# Shaping a nanobody against a DUF1659 protein

The target is a DUF1659 domain-containing protein from Lentilactobacillus. Its site combines a largely hydrophobic stretch of helix, neighbouring strands with aromatic side chains, and loops bearing histidines and acidic residues.

Target sequence: MSNRAWMKSNVTYTFVGEGHEKGVKHSFAHIAQNVSADQIVDFAGVLKELTGDRVIDATIATTDHVGVE

Starting nanobody: QVQLVESGGGLVQAGDSLRVSCAGSGFTSVPEIMGWFRQAPGKEREFVASIFDDGSTRYADSVRGRFTISRDNAESMMYLQMNSLKPEDTAVYYCAAIAQVYDESGDPYYGLYWGQGTQVTVSS

Structure prediction before any mutation:
């Protein structure tokens, strides 16, 4: 019986372009637990196309719930 | 279902201004990113401007200083104010958005959505 369970994941991309040459971050909530690196890279391509920026980094944050009783 | 509908296109003369609008519906939350693209006859679609939900903006070099993108999240609207128009700005203008929607199982996913386009023609 596991007392640790996945709750949510988000991905944060770093955008670089004119006016934000040092980079700015934007997070996308509610991504799938098992998101692959390929899916993250593919979405970065969509972000580059839609924004006109470079997308130079992606980080994934995962939150688990832990039952303490 | 997600819909994006552009309006406000028309025929204007060089040097004129024109404002095009994009009305969005069917999203479960405010689109994280919206943008404008354009396609002239015989050319590939090109980026014009984009705006994030926090109001930050990006512009193609060819329009910087002449065009202003804005959005009204409460009304689900995006605008492109086009000043000092040139014949080279003649194109079909498309709005696009990245937003989260839910599938039949209630699982959220992000998608890229496009409008049908509005024609802007700038005569010399």
């Amino acid at each position: 019986m596991s007392n640790r369970a996945w709750m949510k994941s988000n991905v944060t991309y770093t955008f670089v372009g004119e006016g934000h040459e040092k980079g700015v971050k934007h997070s996308f909530a509610h991504i799938a637990q098992n998101v692959s690196a390929d899916q993250i890279v593919d979405f970065a391509g969509v972000l580059k196309e839609l924004t006109g920026d470079r997308v130079i980094d992606a980080t994934i944050a995962t939150t688990d719930h832990v039952g303490v009783e | 279902q997600v819909q994006l509908v552009e309006s406000g296109g028309g025929l204007v003369q060089a040097g004129d201004s024109l404002r095009v609008s994009c009305a969005g519906s069917g999203f479960t939350s405010v689109p994280e990113i919206m943008g404008w693209f354009r396609q002239a006859p015989g050319k590939e679609r090109e980026f014009v401007a984009s705006i994030f939900d926090d109001g930050s903006t990006r512009y193609a070099d060819s329009v910087r200083g002449r065009f202003t993108i804005s959005r009204d999240n409460a009304e689900s609207m995006m605008y492109l104010q086009m000043n000092s128009l040139k014949p080279e700005d003649t194109a079909v203008y498309y709005c696009a958005a990245i937003a989260q929607v839910y599938d039949e199982s209630g699982d959220p996913y992000y998608g890229l959505y496009w409008g049908q386009g509005t024609q802007v023609t700038v005569s010399s």

Residues are numbered sequentially along each chain, without an antibody numbering scheme. All structures and binding effects here are computed and would need testing in the laboratory. Each variant carries one or more swaps in the binder and is compared with the template, the best design up to that point.

## 1. Position 52

Glutamate in place of Phe52 brings a large predicted loss. The CDR2 phenylalanine rests against target Phe15, His26 and Thr51, whereas the variant has no reliable binding pose. A charged carboxylate is probably a poor substitute for a ring in this partly aromatic patch.

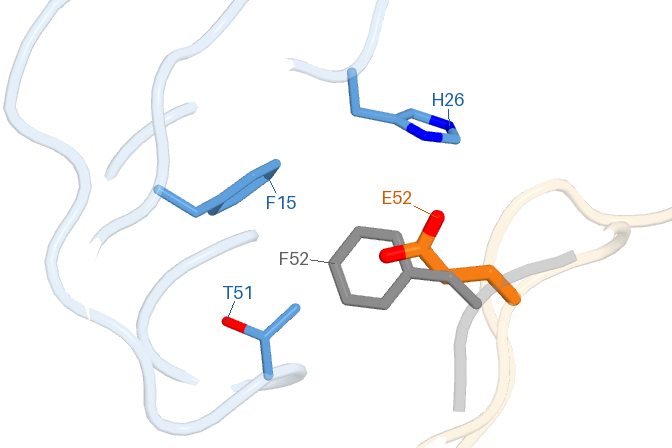
Glutamate in place of Phe52 near target Phe15, His26 and Thr51, with the old side chain gray, the new one orange and the target's residues blue. Here and below, any dashes link polar atoms that lie close in one sampled model; only those that persist from model to model count as bonds in the text.

## 2. Position 35

Alanine in place of Gly35 gives a predicted gain. Glycine only grazes target Leu50, and the added methyl group makes real contact, plausibly filling a small hydrophobic gap. Binder Phe37 and Ile98 lose touch with target Glu49 and Val46, respectively, but Ala35 enters the template.

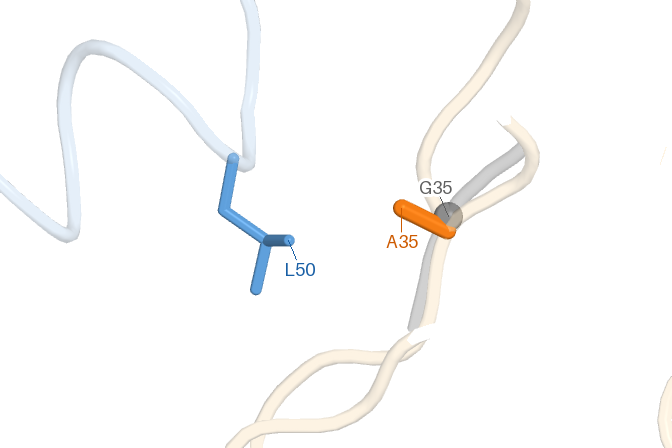
Alanine in place of Gly35, beside target Leu50.

## 3. Positions 97, 98, 110 and 112

Prolines in place of Ala97 and Ile98, aspartate in place of Tyr110 and phenylalanine in place of Leu112 produce a large predicted loss. In the template, these CDR3 residues collectively cover target Phe28, Phe43 and Leu50, and Tyr110 hydrogen-bonds to the backbone of target Ala29.

The pose shifts, and none of the replacements keeps a steady contact. Consecutive prolines may distort the loop's base, though no swap can be blamed individually.

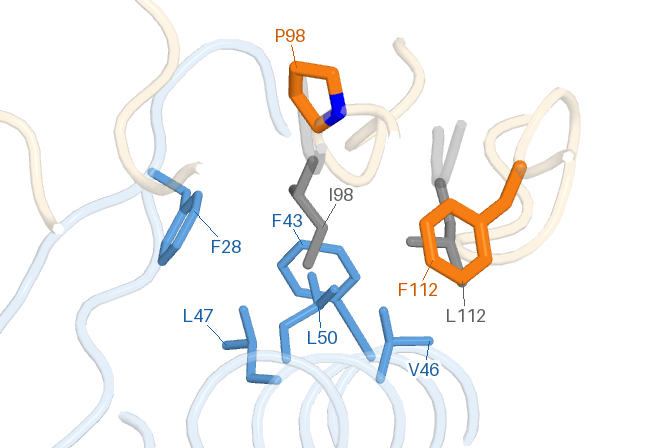
Proline in place of Ile98 and phenylalanine in place of Leu112, with target Phe28, Phe43, Val46, Leu47 and Leu50.

## 4. Position 98

With tryptophan in place of Ile98, the result is a predicted loss. Isoleucine touches target Phe43 and Leu50; the indole keeps Leu50 but trades Phe43 for Phe28 and Val46. Binder Ser50 and Gln100 also lose hydrogen bonds to the target backbone. The bulky ring may nudge its neighbours out of position.

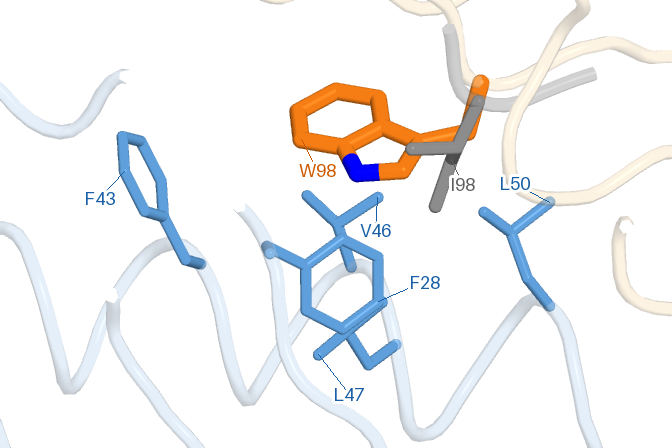
Tryptophan in place of Ile98, among target Phe28, Phe43, Val46, Leu47 and Leu50.

## 5. Positions 50, 98, 110 and 112

This variant has aspartate in place of Ser50, leucines in place of Ile98 and Tyr110, and phenylalanine in place of Leu112. The predicted loss is large, and no dependable pose emerges.

Serine's hydroxyl bonds to the backbone of target Thr51, where a carboxylate could be costly to bury. Leucine also lacks the ring that Tyr110 lays against target Phe28 and Phe43. Either change, or the others, could contribute.

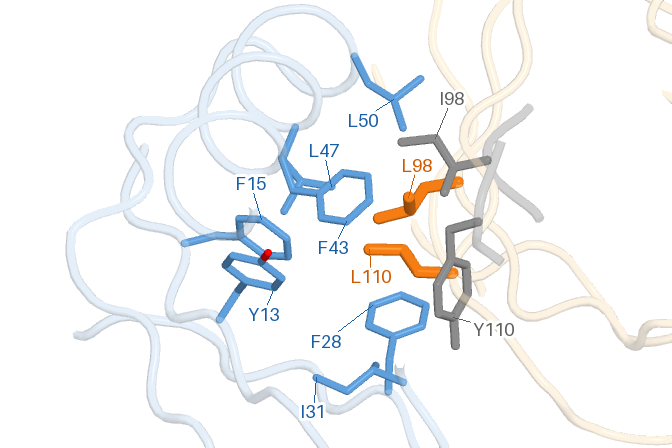
Leucines in place of Ile98 and Tyr110, near target Phe28, Ile31, Phe43, Leu47 and Leu50.

## 6. Positions 50, 108, 110 and 112

Isoleucines in place of Ser50 and Pro108, aspartate in place of Tyr110 and tryptophan in place of Leu112 add up to a large predicted loss. The swaps remove the serine hydroxyl, the proline resting on target His30 and the ring facing target Phe28 and Phe43, while enlarging a neighbour of target Leu50. Without a trustworthy pose, their effects cannot be separated.

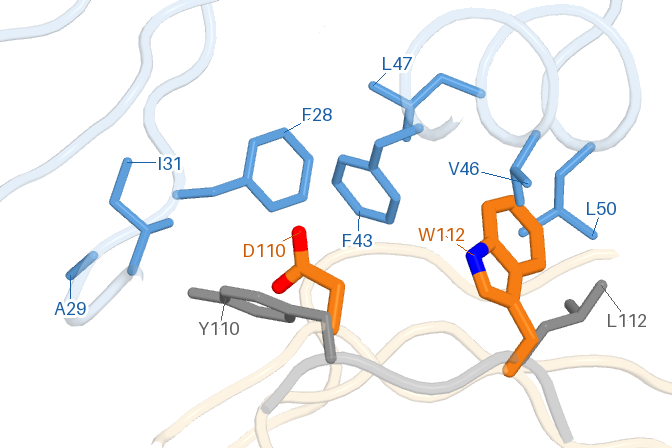
Tryptophan in place of Leu112 and aspartate in place of Tyr110, overlaid on the template's pose near target Phe28, Ala29, Phe43, Val46 and Leu50.

## 7. Positions 58, 98, 110 and 112

A variant with histidine in place of Arg58, valine in place of Ile98, proline in place of Tyr110 and glycine in place of Leu112 shows a large predicted loss. Its placement on the target is uncertain.

Arginine forms a salt bridge with target Asp53 and a hydrogen bond with target His20, which the shorter, usually neutral histidine is unlikely to reproduce. The CDR3 swaps all reduce hydrophobic surface, so several causes are plausible.

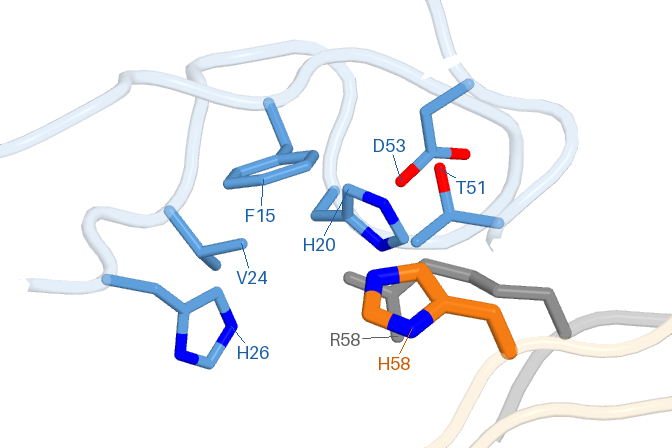
Histidine in place of Arg58, near target His20, His26, Thr51 and Asp53.

## 8. Position 50

Threonine in place of Ser50 leads to a predicted loss. The hydroxyl's backbone bond moves from target Thr51 to Leu50, and threonine touches both residues. However, binder Ile33 loses contact with that same pair, and Ala35 with Leu50. The extra methyl group seems to gain its contacts by crowding out others.

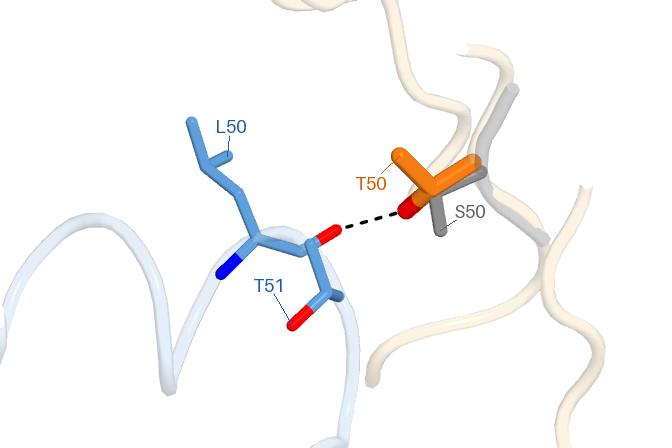
Threonine in place of Ser50, beside target Leu50 and Thr51.

## 9. Position 33

Leucine in place of Ile33 yields a predicted gain and joins the template. Both isomers lie against target Leu50 and Thr51 from CDR1. Nearby, binder Ser50 leaves target Thr51 to bond with the Leu50 backbone, binder Arg58 reaches Thr51, and binder Ala35 loses its Leu50 contact.

Moving the branch point away from the backbone may ease the fit, although the contacts do not clearly explain the gain.

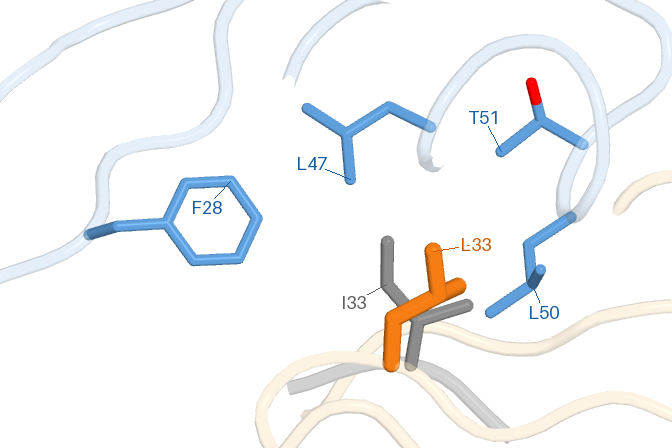
Leucine in place of Ile33, with target Phe28, Leu47, Leu50 and Thr51.

## 10. Position 56

Threonine in place of Ser56 causes a large predicted loss. The CDR2 serine hydrogen-bonds to target His26, but threonine scarcely reaches it. Branching may turn the hydroxyl away or strain the loop; the lost bond alone hardly accounts for so large an effect.

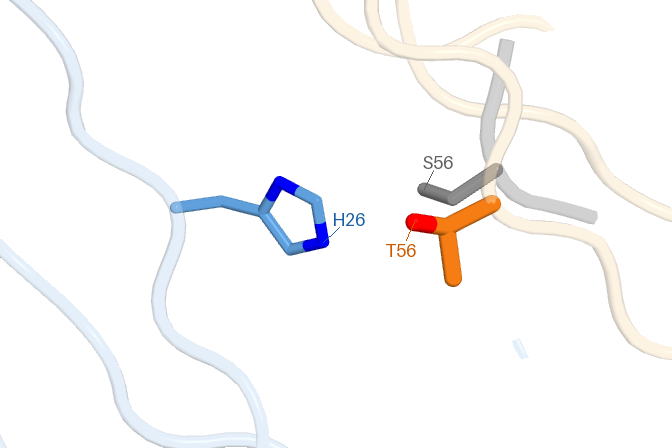
Threonine in place of Ser56, near target His26.

## 11. Position 30

Proline in place of Val30 leaves predicted binding essentially unchanged. Neither residue holds a steady contact with the target, and this part of CDR1 apparently tolerates a stiffer backbone. The template keeps valine.

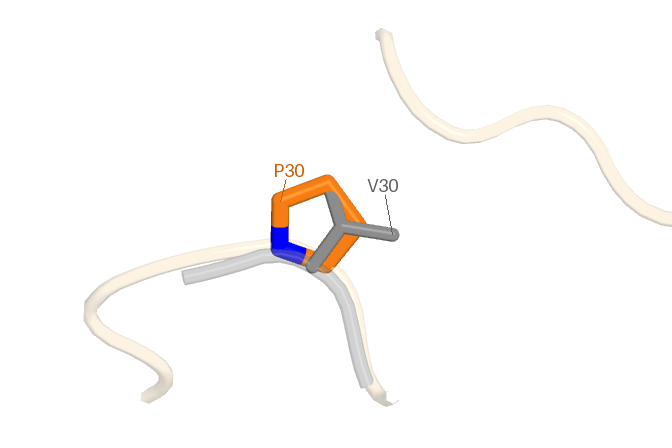
Proline in place of Val30, with no target residue close enough to be drawn.

## 12. Positions 32, 56, 110 and 112

Lysine in place of Glu32, aspartate in place of Ser56, tryptophan in place of Tyr110 and aspartate in place of Leu112 together give a predicted gain.

Lysine retains glutamate's contact with target Phe28, extends to His26 and donates a hydrogen bond to the Ser27 backbone. Binder Asp56 preserves the bond to target His26 and also nestles against it. Tryptophan keeps tyrosine's contacts with target Phe28 and Phe43 and its bond to the Ala29 backbone, while giving up Ile31. Binder Asp112 touches target Val46 instead of Leu50, which framework Trp114 now meets.

The gain may come from fuller engagement of the target strand while the aromatic contacts survive. No swap is tested alone, and all four pass into the template.

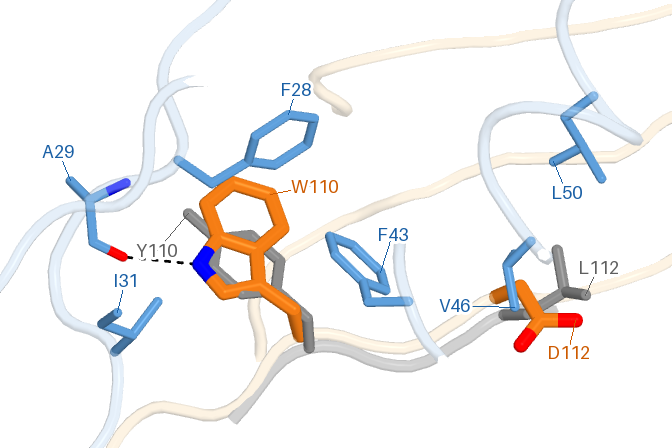
Tryptophan in place of Tyr110 and aspartate in place of Leu112, with target Phe28, Ala29, Ile31, Phe43, Val46 and Leu50.

## 13. Position 96

Threonine in place of Ala96 makes no appreciable predicted difference. It turns a glancing contact with target Leu50 into a firm one, but binder Trp114 loses its own contact there. The two effects may cancel, and alanine stays.

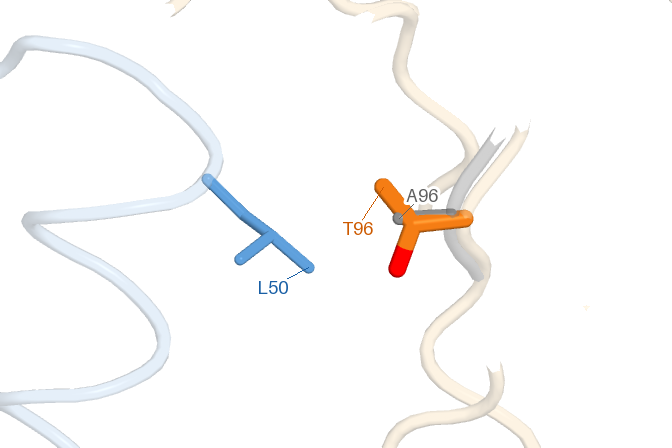
Threonine in place of Ala96, beside target Leu50.

## 14. Position 58

Tyrosine in place of Arg58 results in a predicted loss. The ring still touches target His20, Thr51 and Asp53, but it hydrogen-bonds to His26 instead of His20 and cannot form the Asp53 salt bridge. Binder Leu33, Asp112 and Trp114 also shed contacts with the target helix.

Binder Asp56 picks up a bond to target His20, and binder Arg64 pairs with target Glu18. That these fail to compensate suggests that arginine's charge and reach matter.

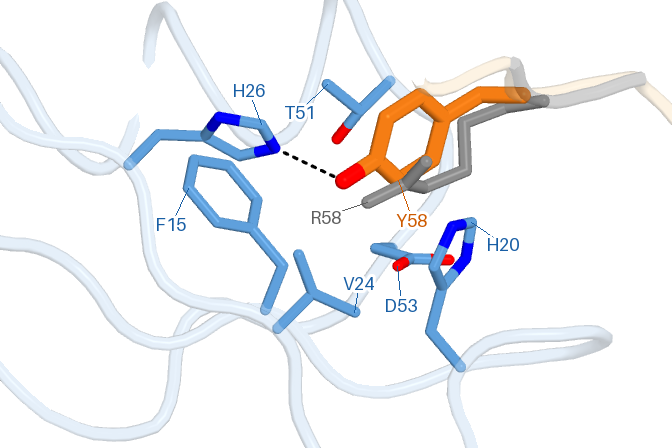
Tyrosine in place of Arg58, among target His20, His26, Thr51 and Asp53.

## 15. Positions 33, 50, 54 and 56

Tryptophan in place of Leu33, tyrosine in place of Ser50, glutamine in place of Asp54 and asparagine in place of Asp56 incur a large predicted loss. No convincing pose is found. Two big rings may overfill the space around target Leu50 and Thr51, but the variant also removes two negative charges near target His26, leaving the cause open.

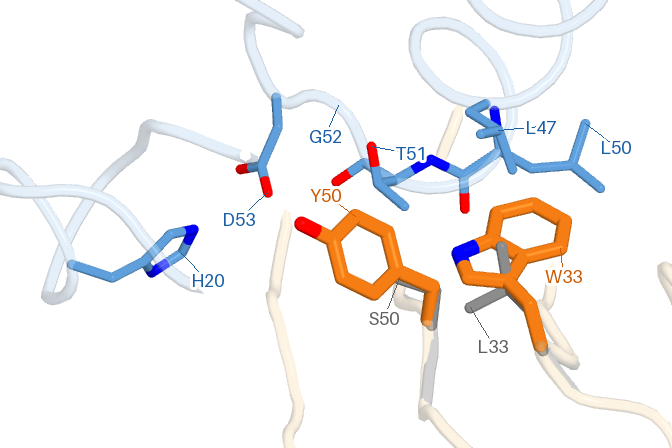
Tryptophan in place of Leu33 and tyrosine in place of Ser50, overlaid on the template's pose near target Leu47, Leu50, Thr51 and Gly52.

## 16. Position 100

With leucine in place of Gln100, predicted binding holds roughly steady. Glutamine hydrogen-bonds to the backbone of target Ala29 and His30, while leucine simply leans on His30. Those bonds may offer little advantage over bonds to water. The template is unchanged.

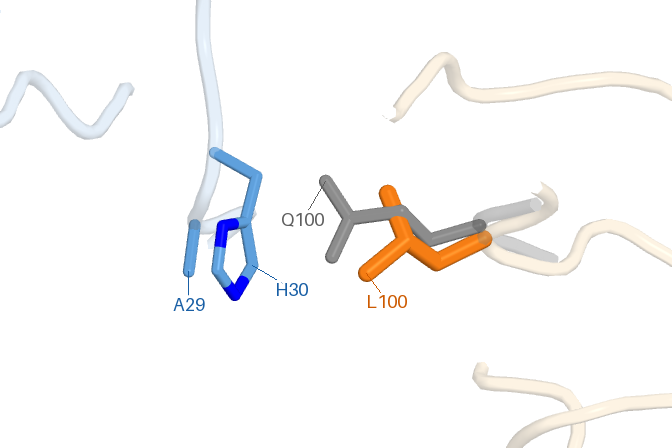
Leucine in place of Gln100, near target Ala29 and His30.

## 17. Position 100

Methionine in place of Gln100 brings neither a predicted gain nor a loss of note. Like leucine, it exchanges the backbone bonds for contact with target His30, suggesting that polar and nonpolar side chains serve similarly here. Glutamine remains.

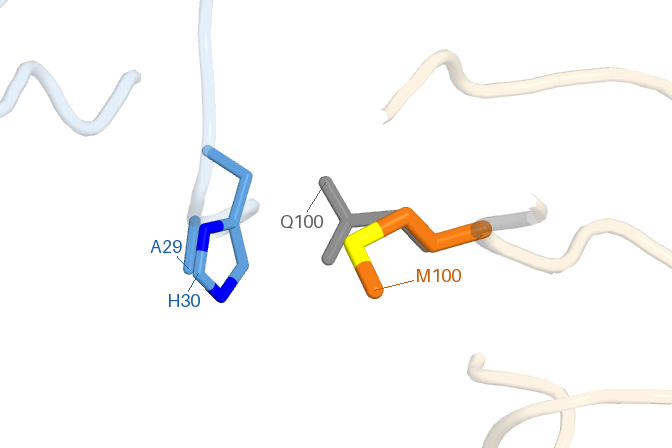
Methionine in place of Gln100, near target Ala29 and His30.

## 18. Position 108

Glutamate in place of Pro108 is about neutral in the prediction. It keeps proline's contact with target His30 and adds a hydrogen bond, but binder Gln100 loses its bond to that residue's backbone. One bond appears to replace another, and the template retains proline.

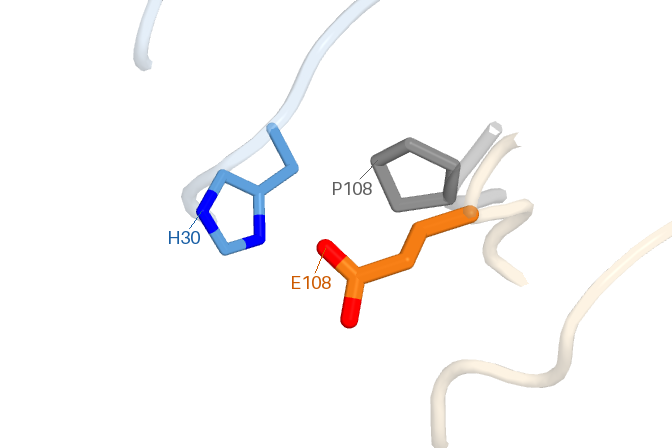
Glutamate in place of Pro108, beside target His30.

## The resulting design

The best design is variant 12, carrying Lys32, Leu33, Ala35, Asp56, Trp110 and Asp112. It shows a large predicted gain over the starting nanobody, and its interface is modelled with confidence.

Its sequence: QVQLVESGGGLVQAGDSLRVSCAGSGFTSVPKLMAWFRQAPGKEREFVASIFDDGDTRYADSVRGRFTISRDNAESMMYLQMNSLKPEDTAVYYCAAIAQVYDESGDPYWGDYWGQGTQVTVSS

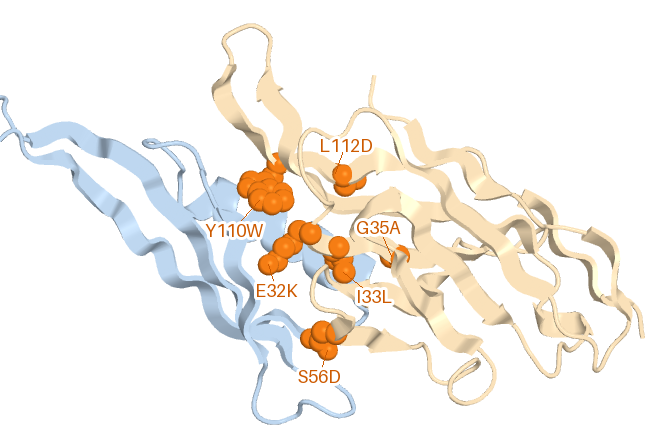
The whole final complex, with the target pale blue, the binder pale orange and the side chains that differ from the start as orange spheres.

## What this target wants from a binder

The predictions favor closely fitted hydrophobic cover for the target helix, especially Leu50. Binder Leu33 and Ile98 supply it alongside framework Phe37, Phe47 and Trp114, with small residues, alanine at 35 and serine at 50, nearby. They also favor a ring at binder position 52, against target Phe15 and His26. Every improved design keeps another at 110, against target Phe28 and Phe43, although that position is never changed alone.

Among polar contacts, the predictions favor binder Arg58 paired with target Asp53, and an unbranched hydrogen-bonding residue at binder position 56 facing target His26. Binder Lys32 and Asp112 are supported only as part of a combination. Binder positions 30, 96, 100 and 108 tolerate the swaps tried, without predicted benefit.

The changes to avoid, on these predictions, are a negative charge at binder position 52, threonine at 50 or 56, tryptophan's bulk at 98, tyrosine at 58, and combinations that strip the ring from 110 or crowd 33 and 50.